Target, an HTH cro/C1-type domain-containing protein (possibly one domain of it): MLLFRLSDARLFASMKYYRDEAFLQKFGEQLRNIRKGKGFSQEDLANECGLPPSQIGRMERGQLNTAISYLPLIAKILKVPVKQLIDFD

Starting design, a 72-residue minibinder: SSEEENLEKLIALYNRLTNYEMRFTAQKLSELDAKGADTDSEEYKEAMAEIAALAEILDALEELIEEKAAQQ

Backbone model:
Amino acid sequence: MLLFRLSDARLFASMKYYRDEAFLQKFGEQLRNIRKGKGFSQEDLANECGLPPSQIGRMERGQLNTAISYLPLIAKILKVPVKQLIDFD
Amino acid sequence: SSEEENLEKLIALYNRLTNYEMRFTAQKLSELDAKGADTDSEEYKEAMAEIAALAEILDALEELIEEKAAQQ
């Protein structure tokens, strides 16, 4: 079992500043392409996943600040492997 | 190259998830255990589900990183 010290908690807080805008944009485009190819609206996908209505749109615009752990659920709903969501050029 | 940059970013994401997201969630679970939280509680189940999701993402990243590294 992993134990985190106080300094580790500070490192987690600083993770909010890890932003690779080019990577996040490519991920958002990949998600959009797969979603559209499967016939889901952003709202329908969010509803199926139990996500807030605007969450899919934020992810597709490169704003993946709170939703990485939802990728397996999203992949399950879209019926694609998880790695397909992150397999982009 | 764009492919080389993408591989580097996948590795960085893997390291971020391993060093921070997994450690943070594992600490949350450890704190619940220390408090004697019921393993059927929603809080405990959410922490376990988050760990499982992160593990699945890490598995996918490992596969993808290996595939792209082999292509270079």

The site is a hydrophobic patch, including target F23, I68, L71, P72, V82 and I86, bordered by charged target residues such as D20, K26, K83, D87 and D89. The binder's first helix lies near target F12 to K26, while its second runs from target I68 toward the C-terminus. All structures here are computed, as is every verdict on whether a mutation helps, harms or leaves binding unchanged. Mutations are always in the binder, and each variant is made from and compared with the working design, the best one so far.

What does L13F + E21D + L64V do to the starting design? In the first helix, L13 rests on target F23 and E21 on target M15; in the second, L64 lies against target I86 and D87.

The combination is predicted to be beneficial and becomes the working design. F13 reaches target Y18 and I68 as well as F23, V64 adds target K83, and D21 only grazes the target. Binder K68 also gains a salt bridge to target D89. The aromatic ring may cover the hydrophobic patch more fully, but no one mutation can take the credit.

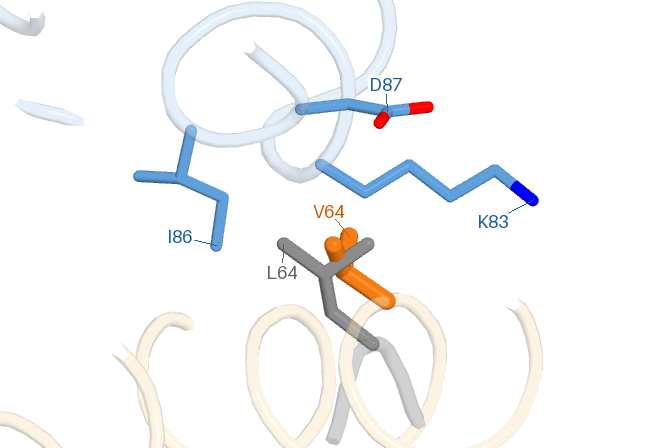
L64V beside target K83, I86 and D87, with the old side chain gray, the new one orange and target residues blue. Only one of the repeated predictions is pictured each time, with dashes for its possible hydrogen bonds; the text counts only contacts that most of the models share.

What happens with V64D, where the valine sits against target K83, I86 and D87?

This is predicted to be strongly deleterious, and no reliable bound structure emerges. Aspartate probably pays heavily for putting a negative charge against hydrophobic I86 and acidic D87, despite the nearby lysine.

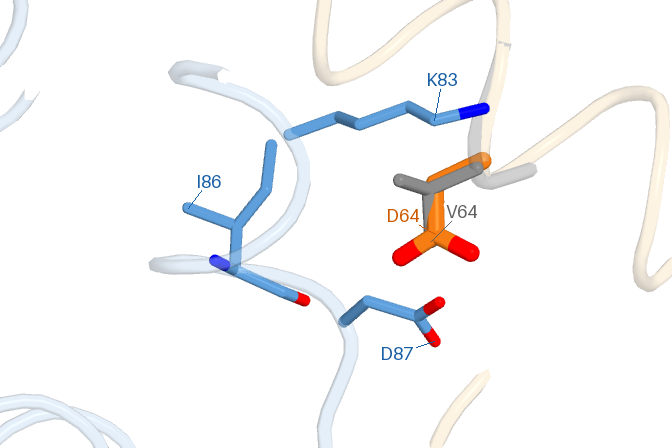
V64D overlaid on the working design's pose, with target K83, I86 and D87.

How does A12V fare, at a first-helix alanine that just brushes target Y18?

The prediction is neutral, and the working design stays. V12 makes no lasting contact, and binder Q27 leaves target F4. Position 12 seems too peripheral for a slightly larger side chain to matter.

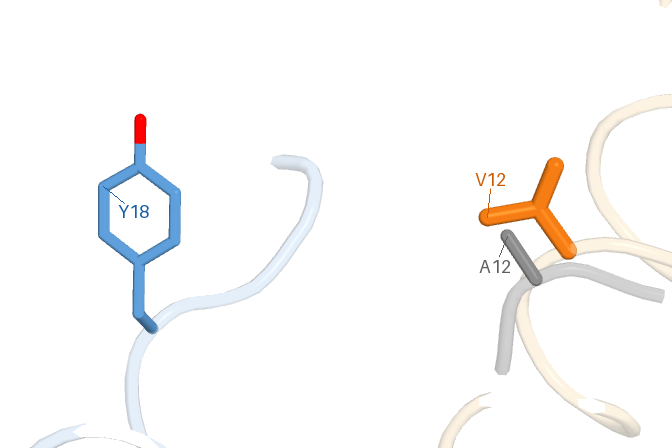
A12V near target Y18.

What about D21L + I57V + V64L? D21 grazes target F12 and I68, second-helix I57 presses on target I68, L71 and P72, and V64 meets target K83, I86 and D87.

The set is predicted to be deleterious. L21 finds no stable partner, V57 keeps the same neighbors and L64 loses target K83. The binder shifts, bringing its L54 onto target I68 and S69 and taking its A53 off target P72. Changing two side-chain sizes along the second helix may alter how it seats.

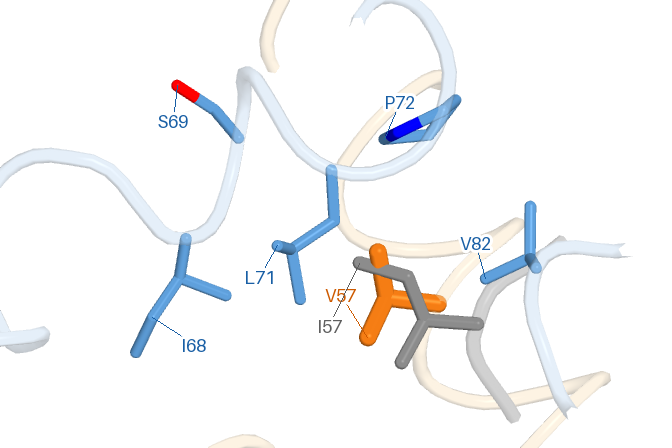
I57V among target I68, S69, L71, P72 and V82.

What follows from A12V + R16G? A12 lightly touches target Y18, while R16, one turn along, lies on target M15 and Y18 and hydrogen-bonds to the M15 backbone.

Together they are predicted to be beneficial, and both enter the working design. Neither new residue holds a contact, binder F13 loses target Y18, and binder K68 gains a hydrogen bond to the backbone of target F88. Since A12V alone is neutral, R16G is the likelier cause. The contacts do not readily explain the gain, though removing a bulky charged residue may give the target's loop room.

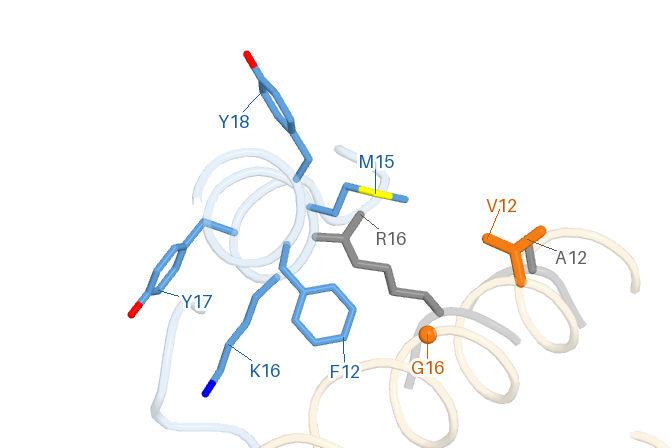
R16G and A12V with target F12, M15, K16, Y17 and Y18.

What is the effect of F13Y + A60L? F13 contacts target F23 and I68, and A60, in the second helix, sits against target V82 and K83.

The pair is predicted to be highly deleterious, leaving no dependable pose. Leucine may not fit the space alanine occupies, or the tyrosine hydroxyl may be poorly placed among hydrophobic neighbors.

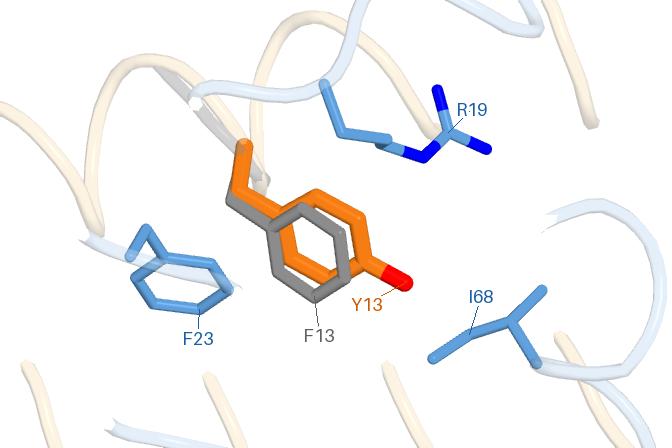
F13Y overlaid on the working design's pose, with target R19, F23 and I68.

How do things change with E56D + E67K + K68Y, all in the second helix? E56 lies on target P72 and V82. E67 pairs with target K83 but is close to the like charge of D87. K68 forms salt bridges with target D87 and D89 and a hydrogen bond to the F88 backbone.

A deleterious effect is predicted. The shorter D56 loses target V82, K67 pairs with target D87 instead of K83, and Y68 hydrogen-bonds to target D87 and the D89 backbone. The new bonds apparently fail to repay the lost packing and salt bridges.

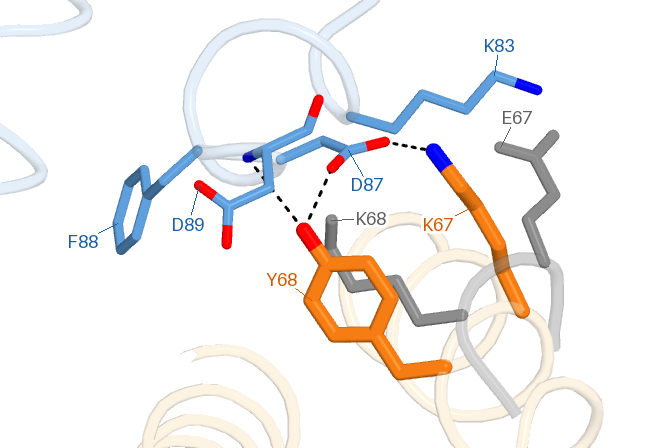
K68Y and E67K with target K83, D87, F88 and D89.

And K68H alone, replacing the lysine that engages target D87, F88 and D89?

It is predicted to be deleterious. H68 makes only slight contact with target D87, and the salt bridges and backbone hydrogen bond disappear. Histidine is shorter and mostly uncharged, so the target's acidic tail appears to favor a long, positive side chain.

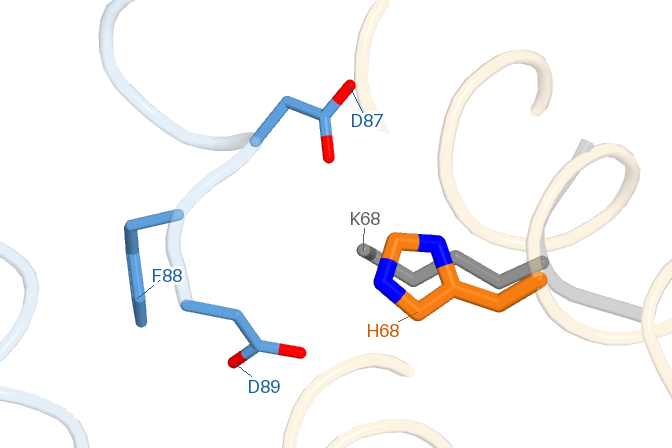
K68H with target D87, F88 and D89.

What comes of L10A + E63Q? L10, in the first helix, rests on target F23; E63, in the second, lies along target K83 and forms a salt bridge with it.

The predicted effect is severely deleterious, and the binder cannot be placed with confidence. One mutation removes hydrophobic bulk and the other a complementary charge, so either or both could be responsible.

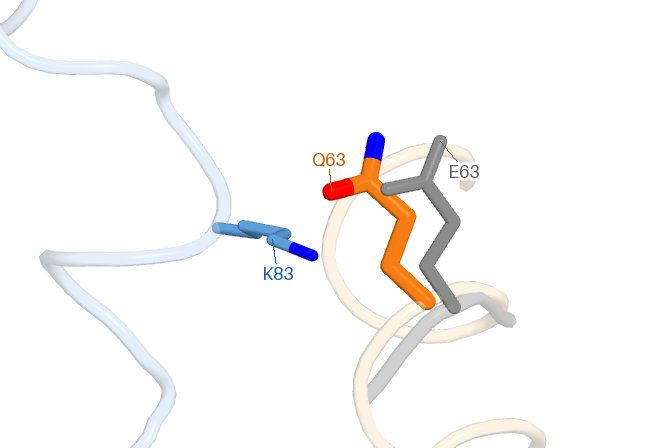
E63Q overlaid on the working design's pose, with target K83.

What would F24M + E67M do? F24, in the first helix, touches target F12, while E67 sits between the opposite charge of target K83 and the like charge of D87.

This variant is predicted to be neutral and is not kept. M24 has no persistent contact and M67 only skims target D87. Position 24 may contribute little, and at 67 the loss of attraction may be offset by relief from repulsion.

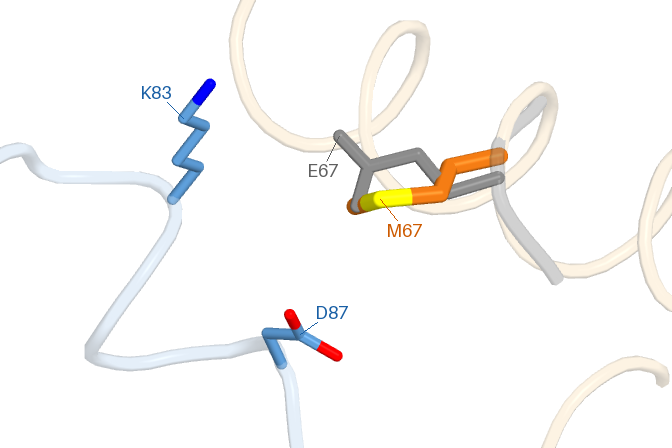
E67M with target K83 and D87.

How does K9I turn out? This first-helix lysine lies across target D20 and F23, making a salt bridge with D20.

The mutation is predicted to be beneficial and joins the working design. I9 settles on target A22 and F23, while binder L10 gains target F88 and binder F24 gains target K16. The salt bridge to target D20 goes, as does that between binder K68 and target D89. Hydrophobic packing here seems worth more than an ion pair that must compete with water.

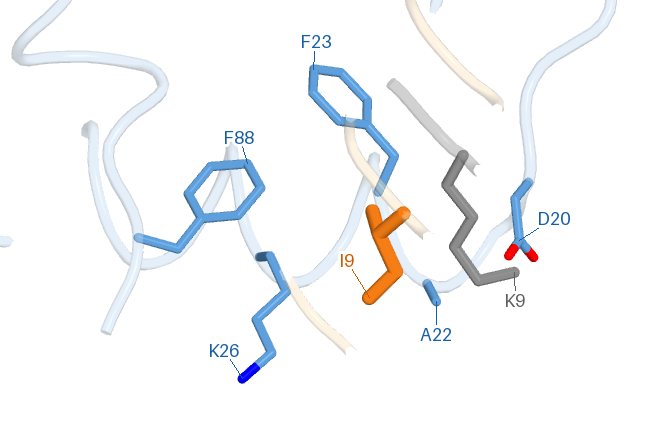
K9I with target D20, A22, F23, K26 and F88.

What results from I9K + E63W? I9 contacts target A22 and F23, and E63 is paired with target K83.

The two are predicted to be strongly deleterious, and the pose moves. K9 regains its salt bridge to target D20, but binder L10 loses target F88. W63 leans on target K83 without any charge pairing, and binder E67 loses its bridge to that lysine too. Undoing K9I likely explains part of the loss, and its size suggests that tryptophan adds to it.

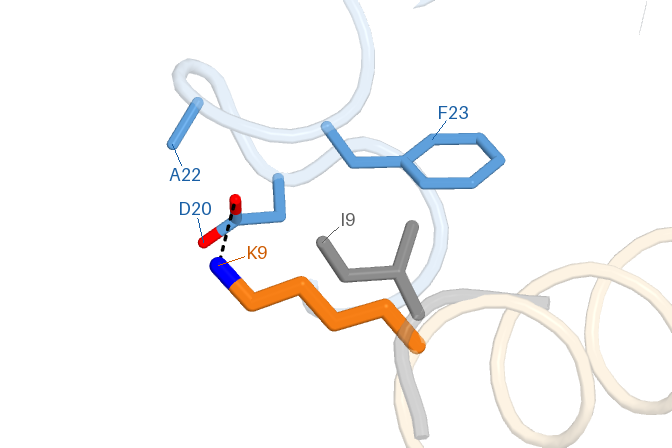
I9K with target D20, A22 and F23, the earlier binder overlaid on the variant's pose.

What about E8L + N15G + I57V? E8 and N15, in the first helix, have no regular target partners, whereas I57 sits on target L71 and P72.

The prediction is again strongly deleterious. L8 and G15 remain out of contact, V57 touches target I68, L71 and P72, and the binder shifts. The contacts do not account for so large a loss. A second consecutive glycine could weaken the helix, and both variants carrying I57V change pose, but neither cause is isolated.

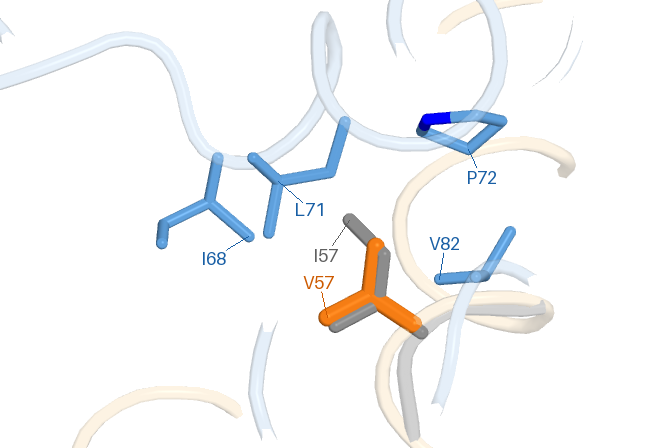
I57V with target I68, L71, P72 and V82, the earlier binder overlaid on the variant's pose.

How is V64Q received, at the valine facing target K83, I86 and D87?

It is predicted to be deleterious. Q64 keeps all three neighbors and even adds a hydrogen bond to the target K83 backbone, while binder E63 stops packing against K83. As with aspartate, a polar group seems a poor substitute for valine beside target I86.

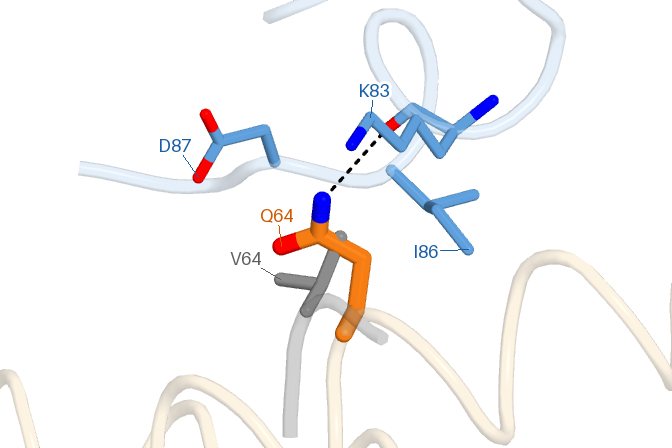
V64Q with target K83, I86 and D87.

What happens with L17I + Y20F + I57E? In the first helix, L17 brushes target R19 and I68, and Y20 lies on target K16 and Y18. I57 covers target L71 and P72.

This is predicted to be highly deleterious, with no credible complex. The first two mutations are conservative, so the chief suspect is the charge that I57E puts on a hydrophobic surface.

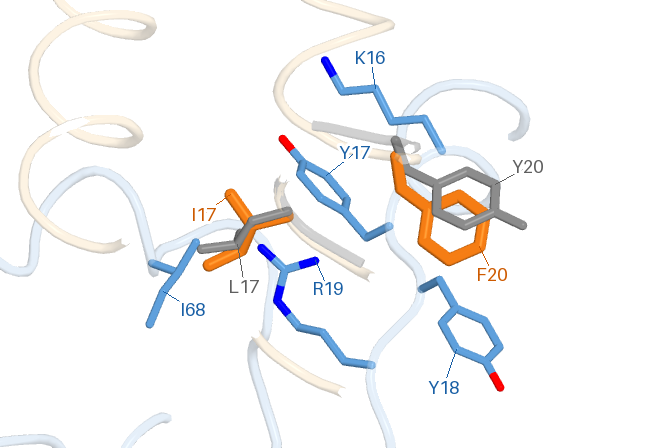
Y20F and L17I overlaid on the working design's pose, with target K16, Y17, Y18, R19 and I68.

What does I9S + A60Q + E63A bring? I9 meets target A22 and F23, A60 meets target V82 and K83, and E63 pairs with that same lysine.

A severely deleterious effect is predicted, and the binding pose is uncertain. The mutations remove a hydrophobic contact, enlarge a small interface residue and delete a salt bridge, any of which might contribute.

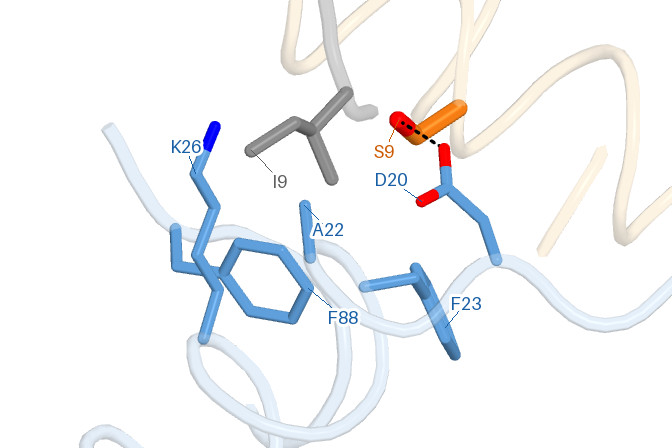
I9S with target D20, A22, F23, K26 and F88.

How does E50R + V64I compare? E50, in the second helix, is in marginal contact with target K16 and S69, while V64 lies against target K83, I86 and D87.

The pair is predicted to be deleterious. R50 grazes only target S69, I64 keeps valine's neighbors, and the pose shifts. Isoleucine may be a little too large, or arginine may be unwelcome near target K16.

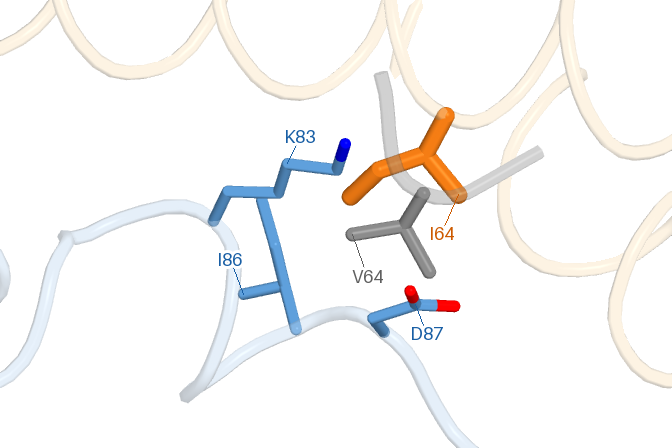
V64I with target K83, I86 and D87.

What is the outcome of F13Y + D21E + E56G? F13 contacts target R19, F23 and I68, D21 forms a salt bridge with target R19, and E56 rests on target P72 and V82.

The combination is predicted to be strongly deleterious. Y13 keeps target F23 but exchanges R19 and I68 for Y18 and D20, and E21 trades its salt bridge for a hydrogen bond to the target Y18 backbone. G56 contacts nothing, and binder A53 and A60 lose target P72 and V82, respectively. Both helices probably suffer, though their shares cannot be separated.

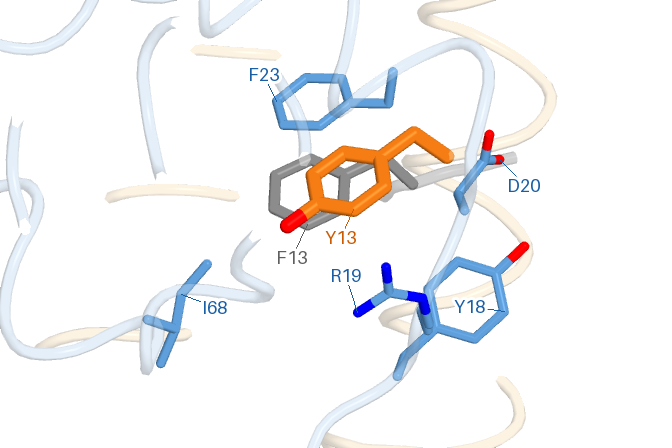
F13Y with target Y18, R19, D20, F23 and I68.

The best design overall carries K9I + A12V + L13F + R16G + E21D + L64V. It has a confidently modelled interface and is predicted to bind far better than the start.

Its sequence is: SSEEENLEILIVFYNGLTNYDMRFTAQKLSELDAKGADTDSEEYKEAMAEIAALAEILDALEEVIEEKAAQQ

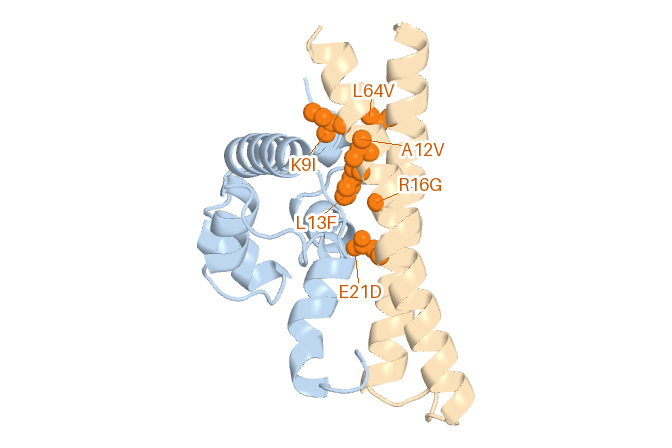
The final complex, with the target pale blue, the binder pale orange and the side chains that differ from the start as orange spheres.

For this target, the predictions favor hydrophobic packing on both helices, with matching charges at the rim. On the binder's first helix, that means isoleucine at 9 against target A22 and F23, leucine at 10 against target F88, and phenylalanine at 13 against target F23 and I68. Position 16 does well without its arginine, while 12 and 24 appear tolerant. On the second helix, they favor isoleucine at 57 over target L71 and P72, a small alanine at 60, and compact valine at 64 beside target I86. Binder E56 reaches target P72 and V82, binder E63 pairs with target K83, and binder K68 with target D87.

The clearest things to avoid, each tested singly, are aspartate or glutamine at 64, lysine in place of isoleucine at 9, and histidine in place of lysine at 68. Tyrosine at 13, shorter residues at 56, valine or glutamate at 57, larger residues at 60 and loss of the acid at 63 are also disfavored in the predictions, though only ever alongside other mutations.